Interviewer: The target is the exodeoxyribonuclease 7 small subunit from Alphaproteobacteria. The residue that stands out at its site is an arginine, on a helical surface rich in Asp and Glu. Here are the sequences.

Target sequence: MADDIAALSFEDALAELETIVRGLEGGKQKLEEAITCYERGATLRRHCEAKLAEAEARVQAIVERADGSLALKAMD
Starting antibody: VH: EVQLQQSGAELARPGASVKLSCKASGYDFEFYYIQWVKQRPGQGLEWIGAILPDYGLTRYIQNFKGKATLTADKSSSTAYMQLSSLASEDSAVYYCARNNYWSGSIIITYWGQGTSVTVSS VL: DIVMTQSPASLSMAIGEKVTIRCITSTDIKKYLNWYQQKPGEPPKLLISEASKLQPGVPSRFSSSGYGTDFVFTIENMLSEDVADYYCLQNFNYPFTFGGGTKLEIK

Backbone model:
């Protein structure tokens, strides 16, 4: 996989993914082209999921630190 | 067939701005990046940046941030590059290009004919 | 930014000889290297993508190989129509970057 996807923010990756999906819905691509387009879309989706998981973990750590009782748990 | 038709030659004075156009046909314009490439007389190729018209997403190499502004008009299937604060080093041929269909990487495949910009002293 | 070191900068070859052009990258770009041909007054033309994939309509005398940081472009049996400038381009990561180019001439 090229690293150009790995450098994308969540928002940019999601926008590119939505563009790919709309292009596929148009149904004008040859089968092989549609398959490679789908494969890039799958990589973008995984990247978006990873970025979302990172954001969720950061929010959870902030909530735990604000609660005080959970900050000791995160230090282990 | 995929075609990219670029605007005609520009002659400009130092400090001015020019707006180059790249009219696309033969495909669904909004779903593919338009790349922009510079070539000074007798020099090599230099990637400027790219725009994805669907969302107006732009990317620039650092040298061209603040120099080049990429936009796109989906209704006319036309991409634009504005070059500001023109200087002699901006005299070049500027190409627009489109990537192939989406794959594991963005492969610059289809090219316009180029637009010559001359900045006269 | 990924630096692309292309060599030689110019090359004079006789018809029928083998042309070899190299592209060395500052970081591992895997297979994400492309080769372009540009004739005077024309836009660049994509010849090879993904280090070794020949584009439709490109003659089989053109080839390329490589992975990681060292890539080689070859023309077997040079013809007069191969006189052009040649460029490598990495599309592994933004910003995309070109090699400095190779001017190919007939001896």
């Amino acid at each position: 996989m090229a690293d150009d996807i790995a450098a994308l923010s969540f928002e940019d990756a999601l926008a590119e993914l939505e563009t790919i999906v709309r292009g596929l819905e148009g149904g004008k691509q040859k089968l092989e082209e549609a398959i490679t387009c789908y494969e890039r879309g799958a990589t973008l989706r995984r990247h978006c999921e990873a970025k979302l998981a990172e954001a969720e973990a950061r929010v959870q750590a902030i909530v735990e630190r604000a609660d005080g009782s959970l900050a000791l748990k995160a230090m282990d | 067939e995929v075609q990219l038709q670029q605007s005609g030659a520009e002659l400009a004075r130092p400090g001015a701005s020019v707006k180059l156009s790249c009219k696309a046909s033969g495909y669904d314009f909004e779903f593919y990046y338009i790349q922009w490439v510079k070539q000074r007389p007798g020099q090599g190729l230099e990637w400027i940046g790219a725009i994805l018209p669907d969302y107006g997403l732009t990317r620039y190499i650092q040298n061209f941030k603040g120099k080049a502004t990429l936009t796109a008009d989906k209704s006319s299937s036309t991409a634009y590059m504005q070059l500001s604060s023109l200087a002699s080093e901006d005299s070049a041929v500027y190409y627009c290009a489109r990537n192939n269909y989406w794959s594991g990487s963005i492969i610059i495949t289809y090219w316009g004919q180029g637009t010559s910009v001359t900045v006269s002293s | 930014d990924i630096v692309m070191t292309q060599s030689p900068a110019s090359l004079s070859m006789a018809i029928g000889e083998k042309v070899t052009i190299r592209c060395i990258t500052s970081t591992d770009i895997k297979k994400y290297l492309n080769w372009y041909q540009q004739k005077p007054g024309e836009p660049p033309k994509l010849l090879i993508s993904e280090a070794s994939k020949l584009q439709p309509g490109v003659p089989s005398r053109f080839s390329s190989s490589g992975y990681g940081t060292d890539f080689v472009f070859t023309i077997e049996n040079m013809l007069s129509e191969d006189v052009a400038d040649y460029y490598c381009l990495q599309n592994f990561n933004y910003p995309f970057t070109f090699g400095g180019g190779t001017k190919l001439e007939i001896k």

Which arginine is it, and how solid is the evidence?

Designer: It is target Arg22. The structures and the binding changes alike are a computational model's predictions, not observations. Numbers run sequentially along each chain. The starting antibody has no reliably placed pose, so I can't assign contacts to its residues yet.

Interviewer: Start with CDR-H2 and CDR-L3. Assume heavy-chain Leu52Val + light-chain Phe92Leu were introduced. Is binding to the target predicted to drop?

Designer: Yes, it's predicted to drop, so the starting antibody remains the incumbent. The new side chains can't be placed reliably either. Both mutations trim hydrophobic bulk, which may cost contact, but the pair doesn't say which matters.

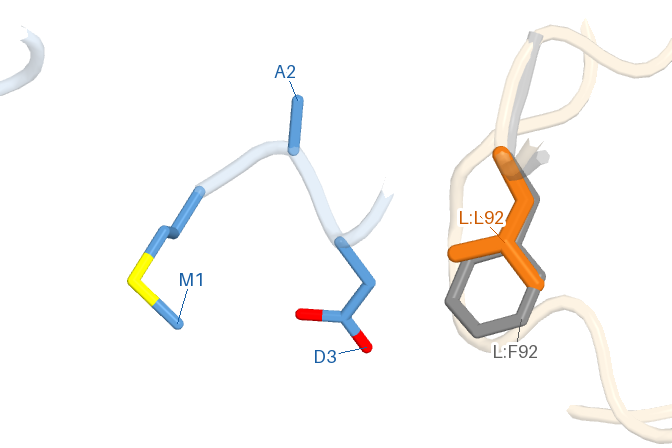
Light-chain Phe92Leu near target Met1, Ala2 and Asp3, with the old side chain gray, the new one orange and target residues blue. Only one of the repeated predictions is pictured each time, with dashes for its possible hydrogen bonds; only those that persist from model to model count as bonds in the text.

Interviewer: Now CDR-H1 and CDR-H2 together. What happens to binding in the heavy-chain Asp28Asn + Leu52Phe design?

Designer: It likely goes down, and the incumbent stays. Asn28 removes a negative charge and Phe52 adds an aromatic ring. With no dependable pose, the contacts don't explain the loss.

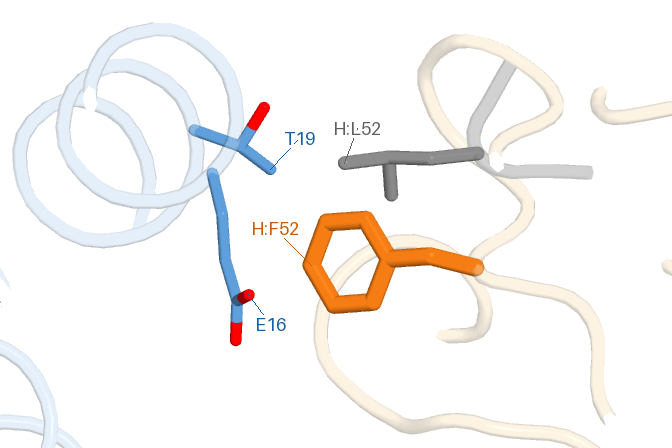
Heavy-chain Leu52Phe, with target Glu16 and Thr19.

Interviewer: A single mutation in CDR-H3: say whether heavy-chain Ile106Arg hurts or helps the binder's binding to the target.

Designer: Hurts, according to the prediction. The incumbent is unchanged. A positive charge might be expected to suit an acidic site, but no trustworthy contact forms here, so the reason stays open.

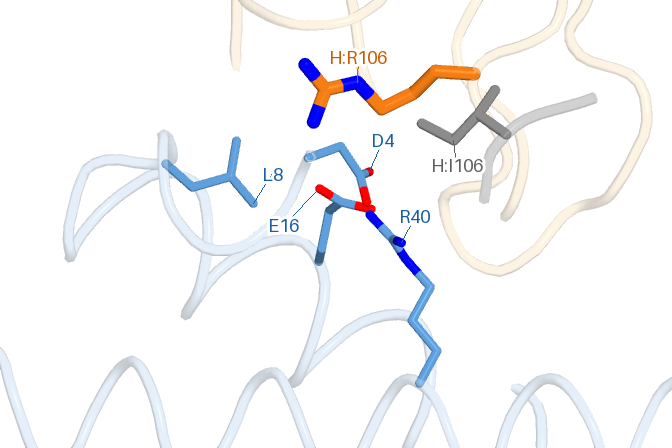
Heavy-chain Ile106Arg, with target Asp4, Leu8, Glu16 and Arg40.

Interviewer: Assume heavy-chain Ser103Glu, in CDR-H3, + light-chain Phe92Tyr, in CDR-L3, were introduced. Is binding predicted to drop?

Designer: No, it's predicted to stay about level, so neither mutation is carried forward. Tyr92 keeps the aromatic ring, which may be why it is tolerated, though two opposing effects could also cancel. The pose is still unclear.

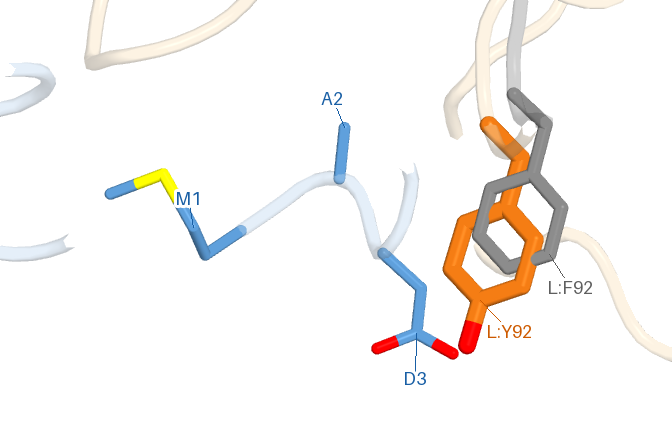
Light-chain Phe92Tyr, with target Met1, Ala2 and Asp3.

Interviewer: Back to CDR-H2. What happens to binding in the heavy-chain Asp54Asn + Leu57Gln design?

Designer: It likely goes down, and the incumbent holds. One mutation removes a charge and the other makes a greasy residue polar. Either could hurt, but no contacts are resolved to decide between them.

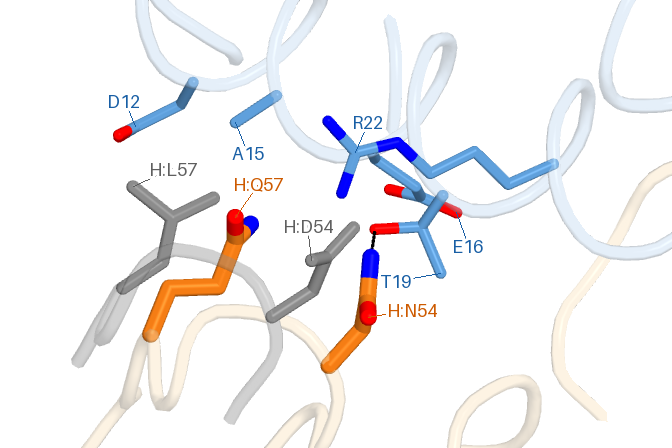
Heavy-chain Asp54Asn and Leu57Gln, with target Asp12, Ala15, Glu16, Thr19 and Arg22.

Interviewer: In CDR-H1, say whether heavy-chain Glu30Thr + Tyr33Leu hurts or helps binding.

Designer: Hurts, the model predicts, and the incumbent stays. The pair gives up an acid and an aromatic hydroxyl. Those losses are plausible causes, not demonstrated ones, as the pose is again unreliable.

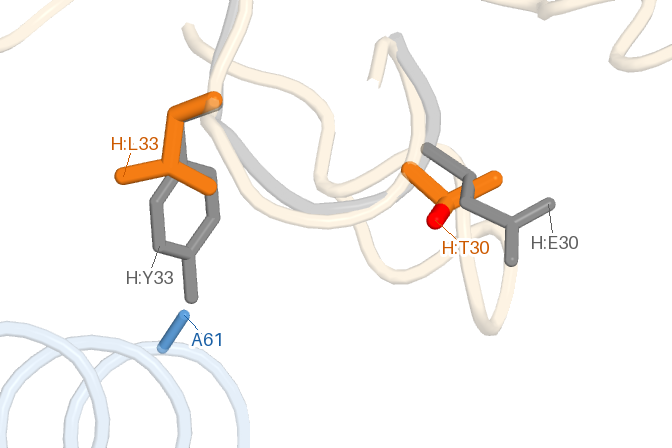
Heavy-chain Tyr33Leu and Glu30Thr, the old binder laid onto the new pose, with target Ala61.

Interviewer: Assume heavy-chain Tyr55Lys, in CDR-H2, + Ser105Gly, in CDR-H3, were introduced. Is binding predicted to drop?

Designer: No, it's predicted to rise, and this design becomes the incumbent. The pose is now clear enough to read: Lys55 lies against target Ala15 and Glu18 and forms a salt bridge with Glu18, while Gly105 makes only marginal contact with target Ala2. Opposite charges probably favor Lys55, but the two mutations aren't separated.

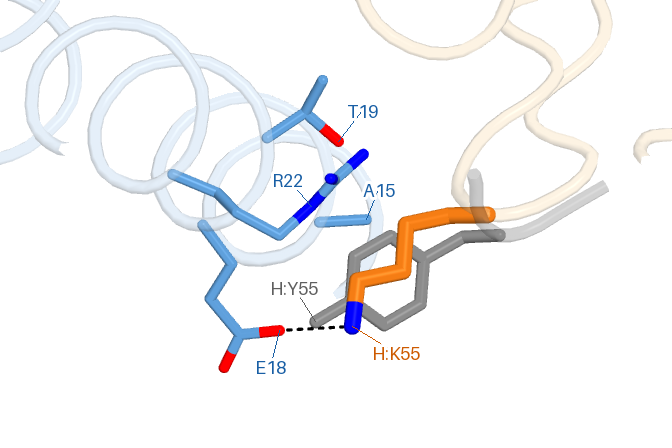
Heavy-chain Tyr55Lys, with target Ala15, Glu18, Thr19 and Arg22.

Interviewer: So we can now name old contacts. Heavy-chain Phe31, in CDR-H1, rests on target Thr19, Ile20, Gly23, Gln29 and Cys37. Tyr101, in CDR-H3, covers target Ile20, Cys37 and Arg40, and its backbone hydrogen-bonds to Glu33 and Thr36. What happens to binding in the Phe31Ile + Tyr101Gly design?

Designer: It likely goes down; the incumbent stays. The contacts at both positions can no longer be placed with confidence. Losing two aromatic rings from a partly hydrophobic patch is a likely cause, without telling us which ring counts more.

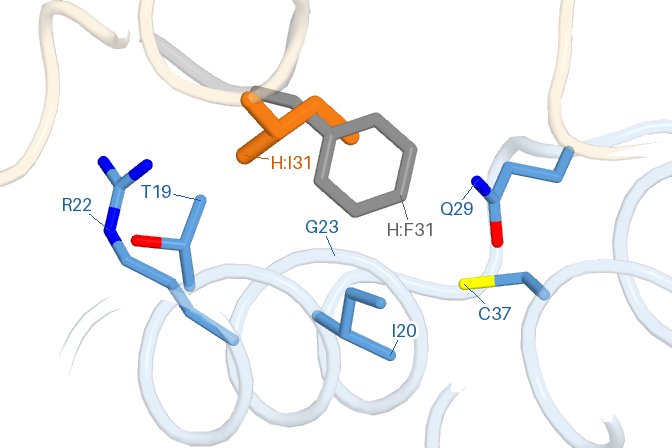
Heavy-chain Phe31Ile, with target Thr19, Ile20, Arg22, Gly23, Gln29 and Cys37.

Interviewer: Phe31 again, this time with heavy-chain Asp54, which hydrogen-bonds to target Thr19 and forms a salt bridge with that distinctive Arg22. Say whether Phe31Asn + Asp54Leu hurts or helps binding.

Designer: Hurts, and by a large predicted margin. The incumbent stays, and the new pose is unreliable. Leu54 cannot pair with Arg22's charge, and Asn31 has no aromatic ring, so both may contribute.

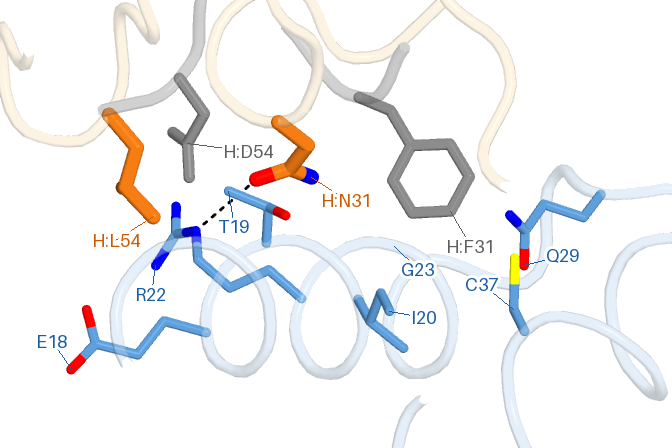
Heavy-chain Phe31Asn and Asp54Leu, with target Glu18, Thr19, Ile20, Arg22, Gly23, Gln29 and Cys37.

Interviewer: Heavy-chain Leu52 sits against target Glu16 and Thr19. Light-chain Tyr32, in CDR-L1, touches target Met1 and Ala2 and hydrogen-bonds to their backbone. Assume heavy-chain Leu52Val + light-chain Tyr32Trp were introduced. Is binding predicted to drop?

Designer: Yes, predicted to drop sharply, so the incumbent remains. Neither new side chain has a dependable position. Val52 is smaller and Trp32 bulkier, so a poorer fit is a fair guess, with the blame unassigned.

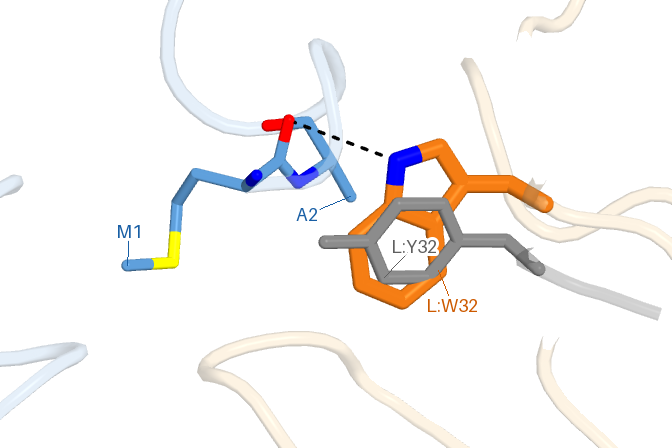
Light-chain Tyr32Trp, with target Met1 and Ala2.

Interviewer: Leu52 and Tyr101 together now, with the contacts we've described. What happens to binding in the heavy-chain Leu52Ser + Tyr101Pro design?

Designer: It likely goes down, and far down. The incumbent is unchanged, and the pose is lost. Ser52 is small and polar, and Pro101 has no aromatic ring, so lost hydrophobic contact is the likely problem.

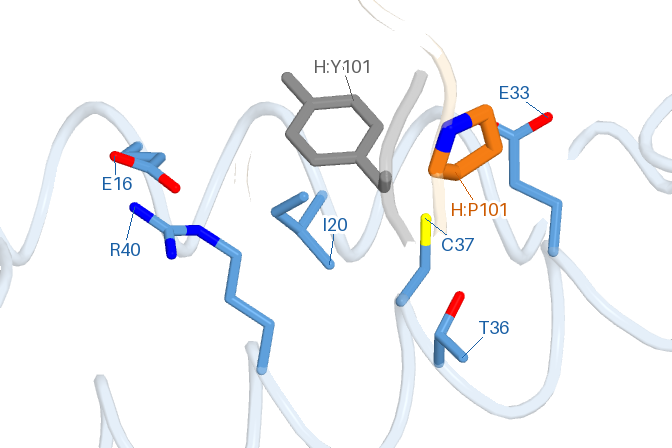
Heavy-chain Tyr101Pro, laid onto the earlier design's pose, with target Glu16, Ile20, Glu33, Thr36, Cys37 and Arg40.

Interviewer: Heavy-chain Arg59, in CDR-H2, forms a salt bridge with target Asp12. Say whether Arg59Lys, on its own, hurts or helps.

Designer: Helps, by prediction, and Lys59 joins the incumbent. It keeps the salt bridge and also lies along Asp12. Since both residues are positive, charge alone doesn't explain the gain. Light-chain Lys30 and Tyr94 also pick up contacts, with target Asp3 and Leu8, which may contribute.

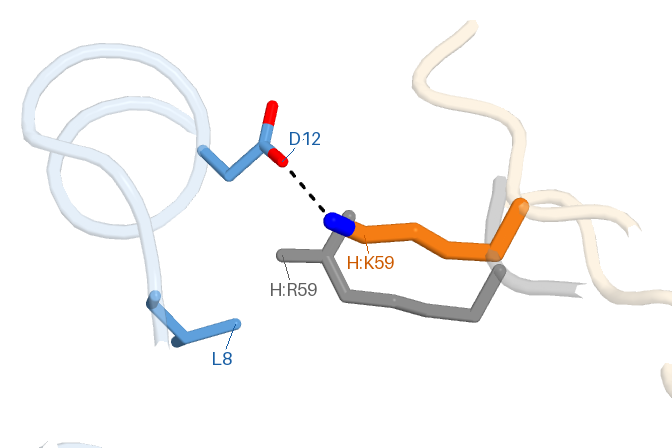
Heavy-chain Arg59Lys, with target Leu8 and Asp12.

Interviewer: Heavy-chain Leu57 rests on target Asp12, and Ile106 on target Arg40. Assume Leu57Phe + Ile106Arg were introduced. Is binding predicted to drop?

Designer: Yes, predicted to drop by a lot; the incumbent stays. Neither new residue can be placed. Arg106 would bring positive charge towards positive Arg40, a possible cost, but Phe57 could be equally to blame.

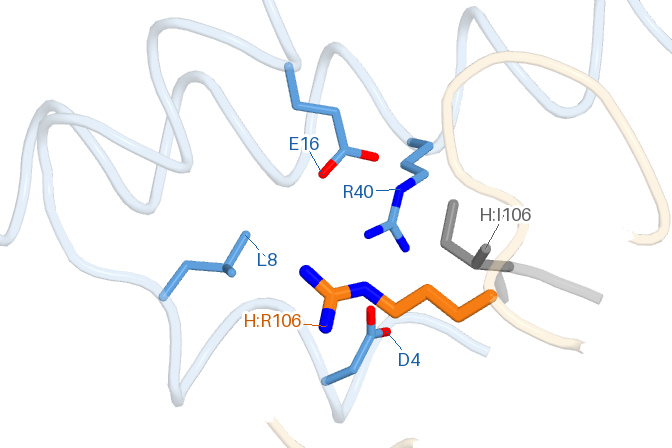
Heavy-chain Ile106Arg, with target Asp4, Leu8, Glu16 and Arg40.

Interviewer: Heavy-chain Trp102, in CDR-H3, only grazes target Thr36. Light-chain Tyr32 now lies against target Asp3 and hydrogen-bonds to its backbone. What happens to binding in the heavy-chain Trp102Glu + light-chain Tyr32Val design?

Designer: It likely goes up, and both mutations enter the incumbent. Glu102 still only grazes Thr36, and Val32 keeps touching Asp3 without the hydrogen bond. Those contacts don't account for the gain. Elsewhere, heavy-chain Phe31 shifts onto target Ile20 and Cys37.

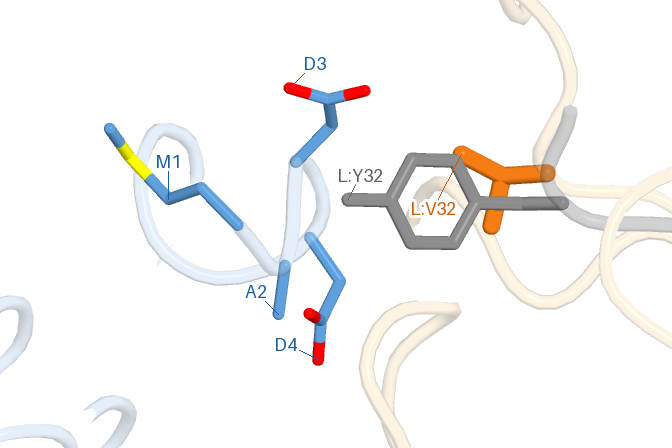
Light-chain Tyr32Val, with target Met1, Ala2, Asp3 and Asp4.

Interviewer: Heavy-chain Glu30 forms a salt bridge with target Arg22, and Ile106 still rests on Arg40. Say whether Glu30Gln + Ile106Arg hurts or helps.

Designer: Hurts, badly, in the prediction, so the incumbent stays. Arg106 does form salt bridges with target Asp4 and Glu16, though near the like charge of Arg40. Gln30 is neutral and barely meets Arg22. Losing that salt bridge is a plausible cause, but not an isolated one.

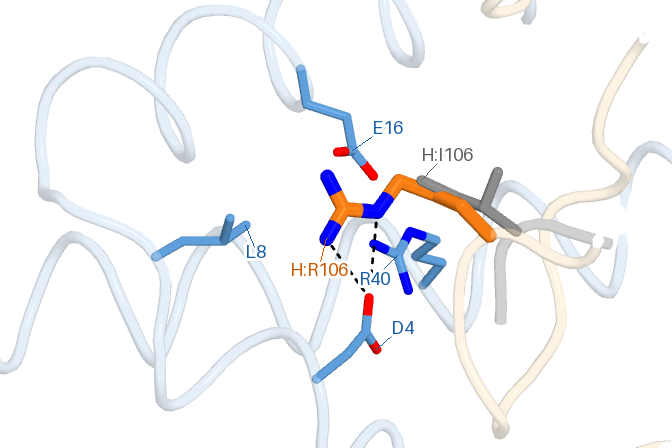
Heavy-chain Ile106Arg, with target Asp4, Leu8, Glu16 and Arg40.

Interviewer: The same Ile106, now paired with heavy-chain Ile108, which has no steady target contact. Assume Ile106Arg + Ile108Leu were introduced. Is binding predicted to drop?

Designer: No, it's predicted to rise, and both become part of the incumbent. Arg106 touches target Asp4 and Leu8, with a salt bridge to Asp4 and a hydrogen bond to its backbone. Leu108 still has no steady contact. Attraction to Asp4 may outweigh the nearby Arg40, with Glu30 still in place, but Leu108's share is unknown.

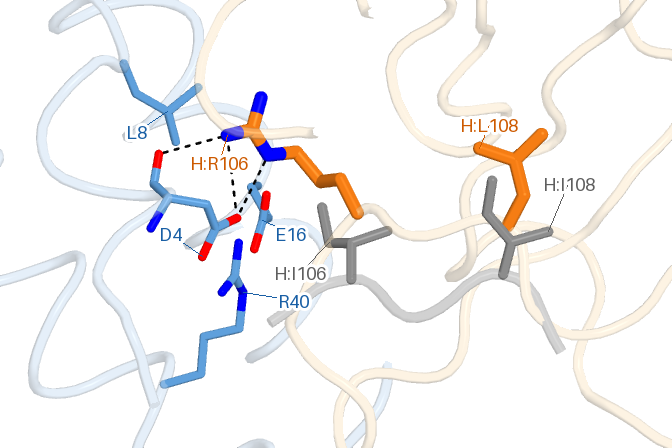
Heavy-chain Ile106Arg and Ile108Leu, with target Asp4, Leu8, Glu16 and Arg40.

Interviewer: Tyr101 still covers target Ile20, Cys37 and Arg40, and light-chain Val32 touches target Asp3 and Asp4. What happens to binding in the heavy-chain Tyr101Arg + light-chain Val32Asp design?

Designer: It likely goes down, steeply, and the incumbent holds. The pose is no longer dependable. Arg101 would face Arg40, and Asp32 would face two acids, so like-charge repulsion is a reasonable inference for both.

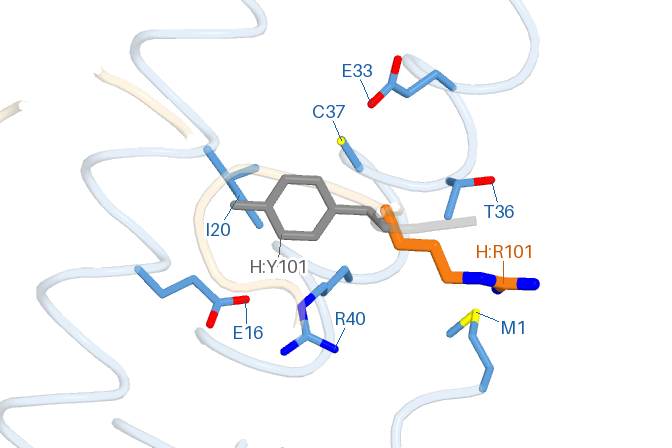
Heavy-chain Tyr101Arg, laid onto the earlier design's pose, with target Met1, Glu16, Ile20, Glu33, Thr36, Cys37 and Arg40.

Interviewer: Heavy-chain Gly105 makes slight contact with target Asp4 and Arg40. Say whether Gly105Tyr, alone, hurts or helps.

Designer: Hurts, with a large predicted loss, and this time one mutation accounts for it. Tyr105 can't be placed reliably. Its bulk probably doesn't fit where glycine did.

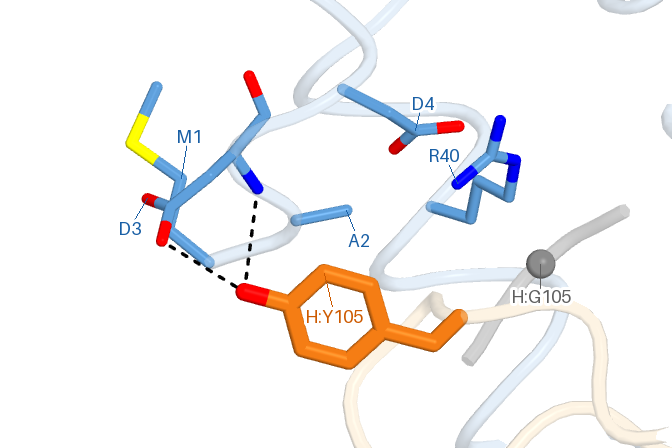
Heavy-chain Gly105Tyr, with target Met1, Ala2, Asp3, Asp4 and Arg40.

Interviewer: Which design is best overall?

Designer: The incumbent, carrying heavy-chain Tyr55Lys, Arg59Lys, Trp102Glu, Ser105Gly, Ile106Arg and Ile108Leu, plus light-chain Tyr32Val. It is predicted to bind far better than the start, with a confident modelled interface.

Final antibody: VH: EVQLQQSGAELARPGASVKLSCKASGYDFEFYYIQWVKQRPGQGLEWIGAILPDKGLTKYIQNFKGKATLTADKSSSTAYMQLSSLASEDSAVYYCARNNYESGGRILTYWGQGTSVTVSS VL: DIVMTQSPASLSMAIGEKVTIRCITSTDIKKVLNWYQQKPGEPPKLLISEASKLQPGVPSRFSSSGYGTDFVFTIENMLSEDVADYYCLQNFNYPFTFGGGTKLEIK

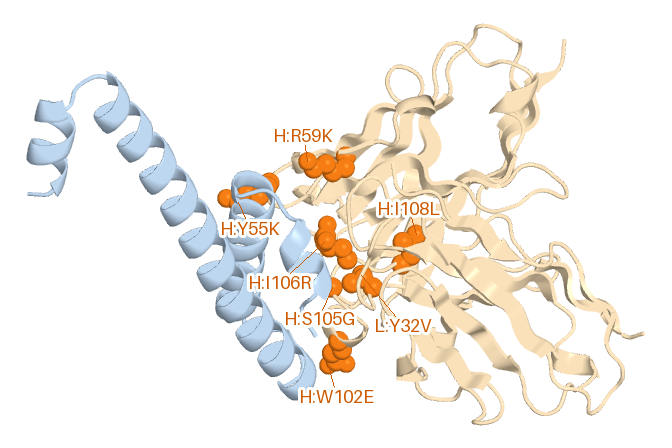
The whole final complex, target pale blue and binder pale orange, with side chains that differ from the start as orange spheres.

Interviewer: What does this target want from a binder?

Designer: The predictions favor matching its charges around a hydrophobic core. On the heavy-chain, acids at 30 and 54 answer target Arg22, while lysines at 55 and 59 answer target Glu18 and Asp12. Tyr33 hydrogen-bonds to target Glu16, and Arg98 pairs with Glu33.

For the core, they favor Phe31 and Tyr101 over target Ile20 and its neighbors, with Leu52 on Thr19 and Leu57 on Asp12. Every replacement tried at these four positions lost, though always alongside another mutation, so each one's own weight is uncertain.

Arginine at 106 depends on context: it loses alone in the starting antibody and in two later pairs, and gains only beside Leu108. Position 105 favors glycine over tyrosine. On the light-chain, 32 accepts Tyr or Val, while Trp and Asp appear only in losing pairs; an aromatic at 92 looks the safer choice.

So avoid putting acids against target Asp3 and Asp4, giving up the acids that face Arg22, or crowding position 105. Whether any of these designs really binds remains unknown.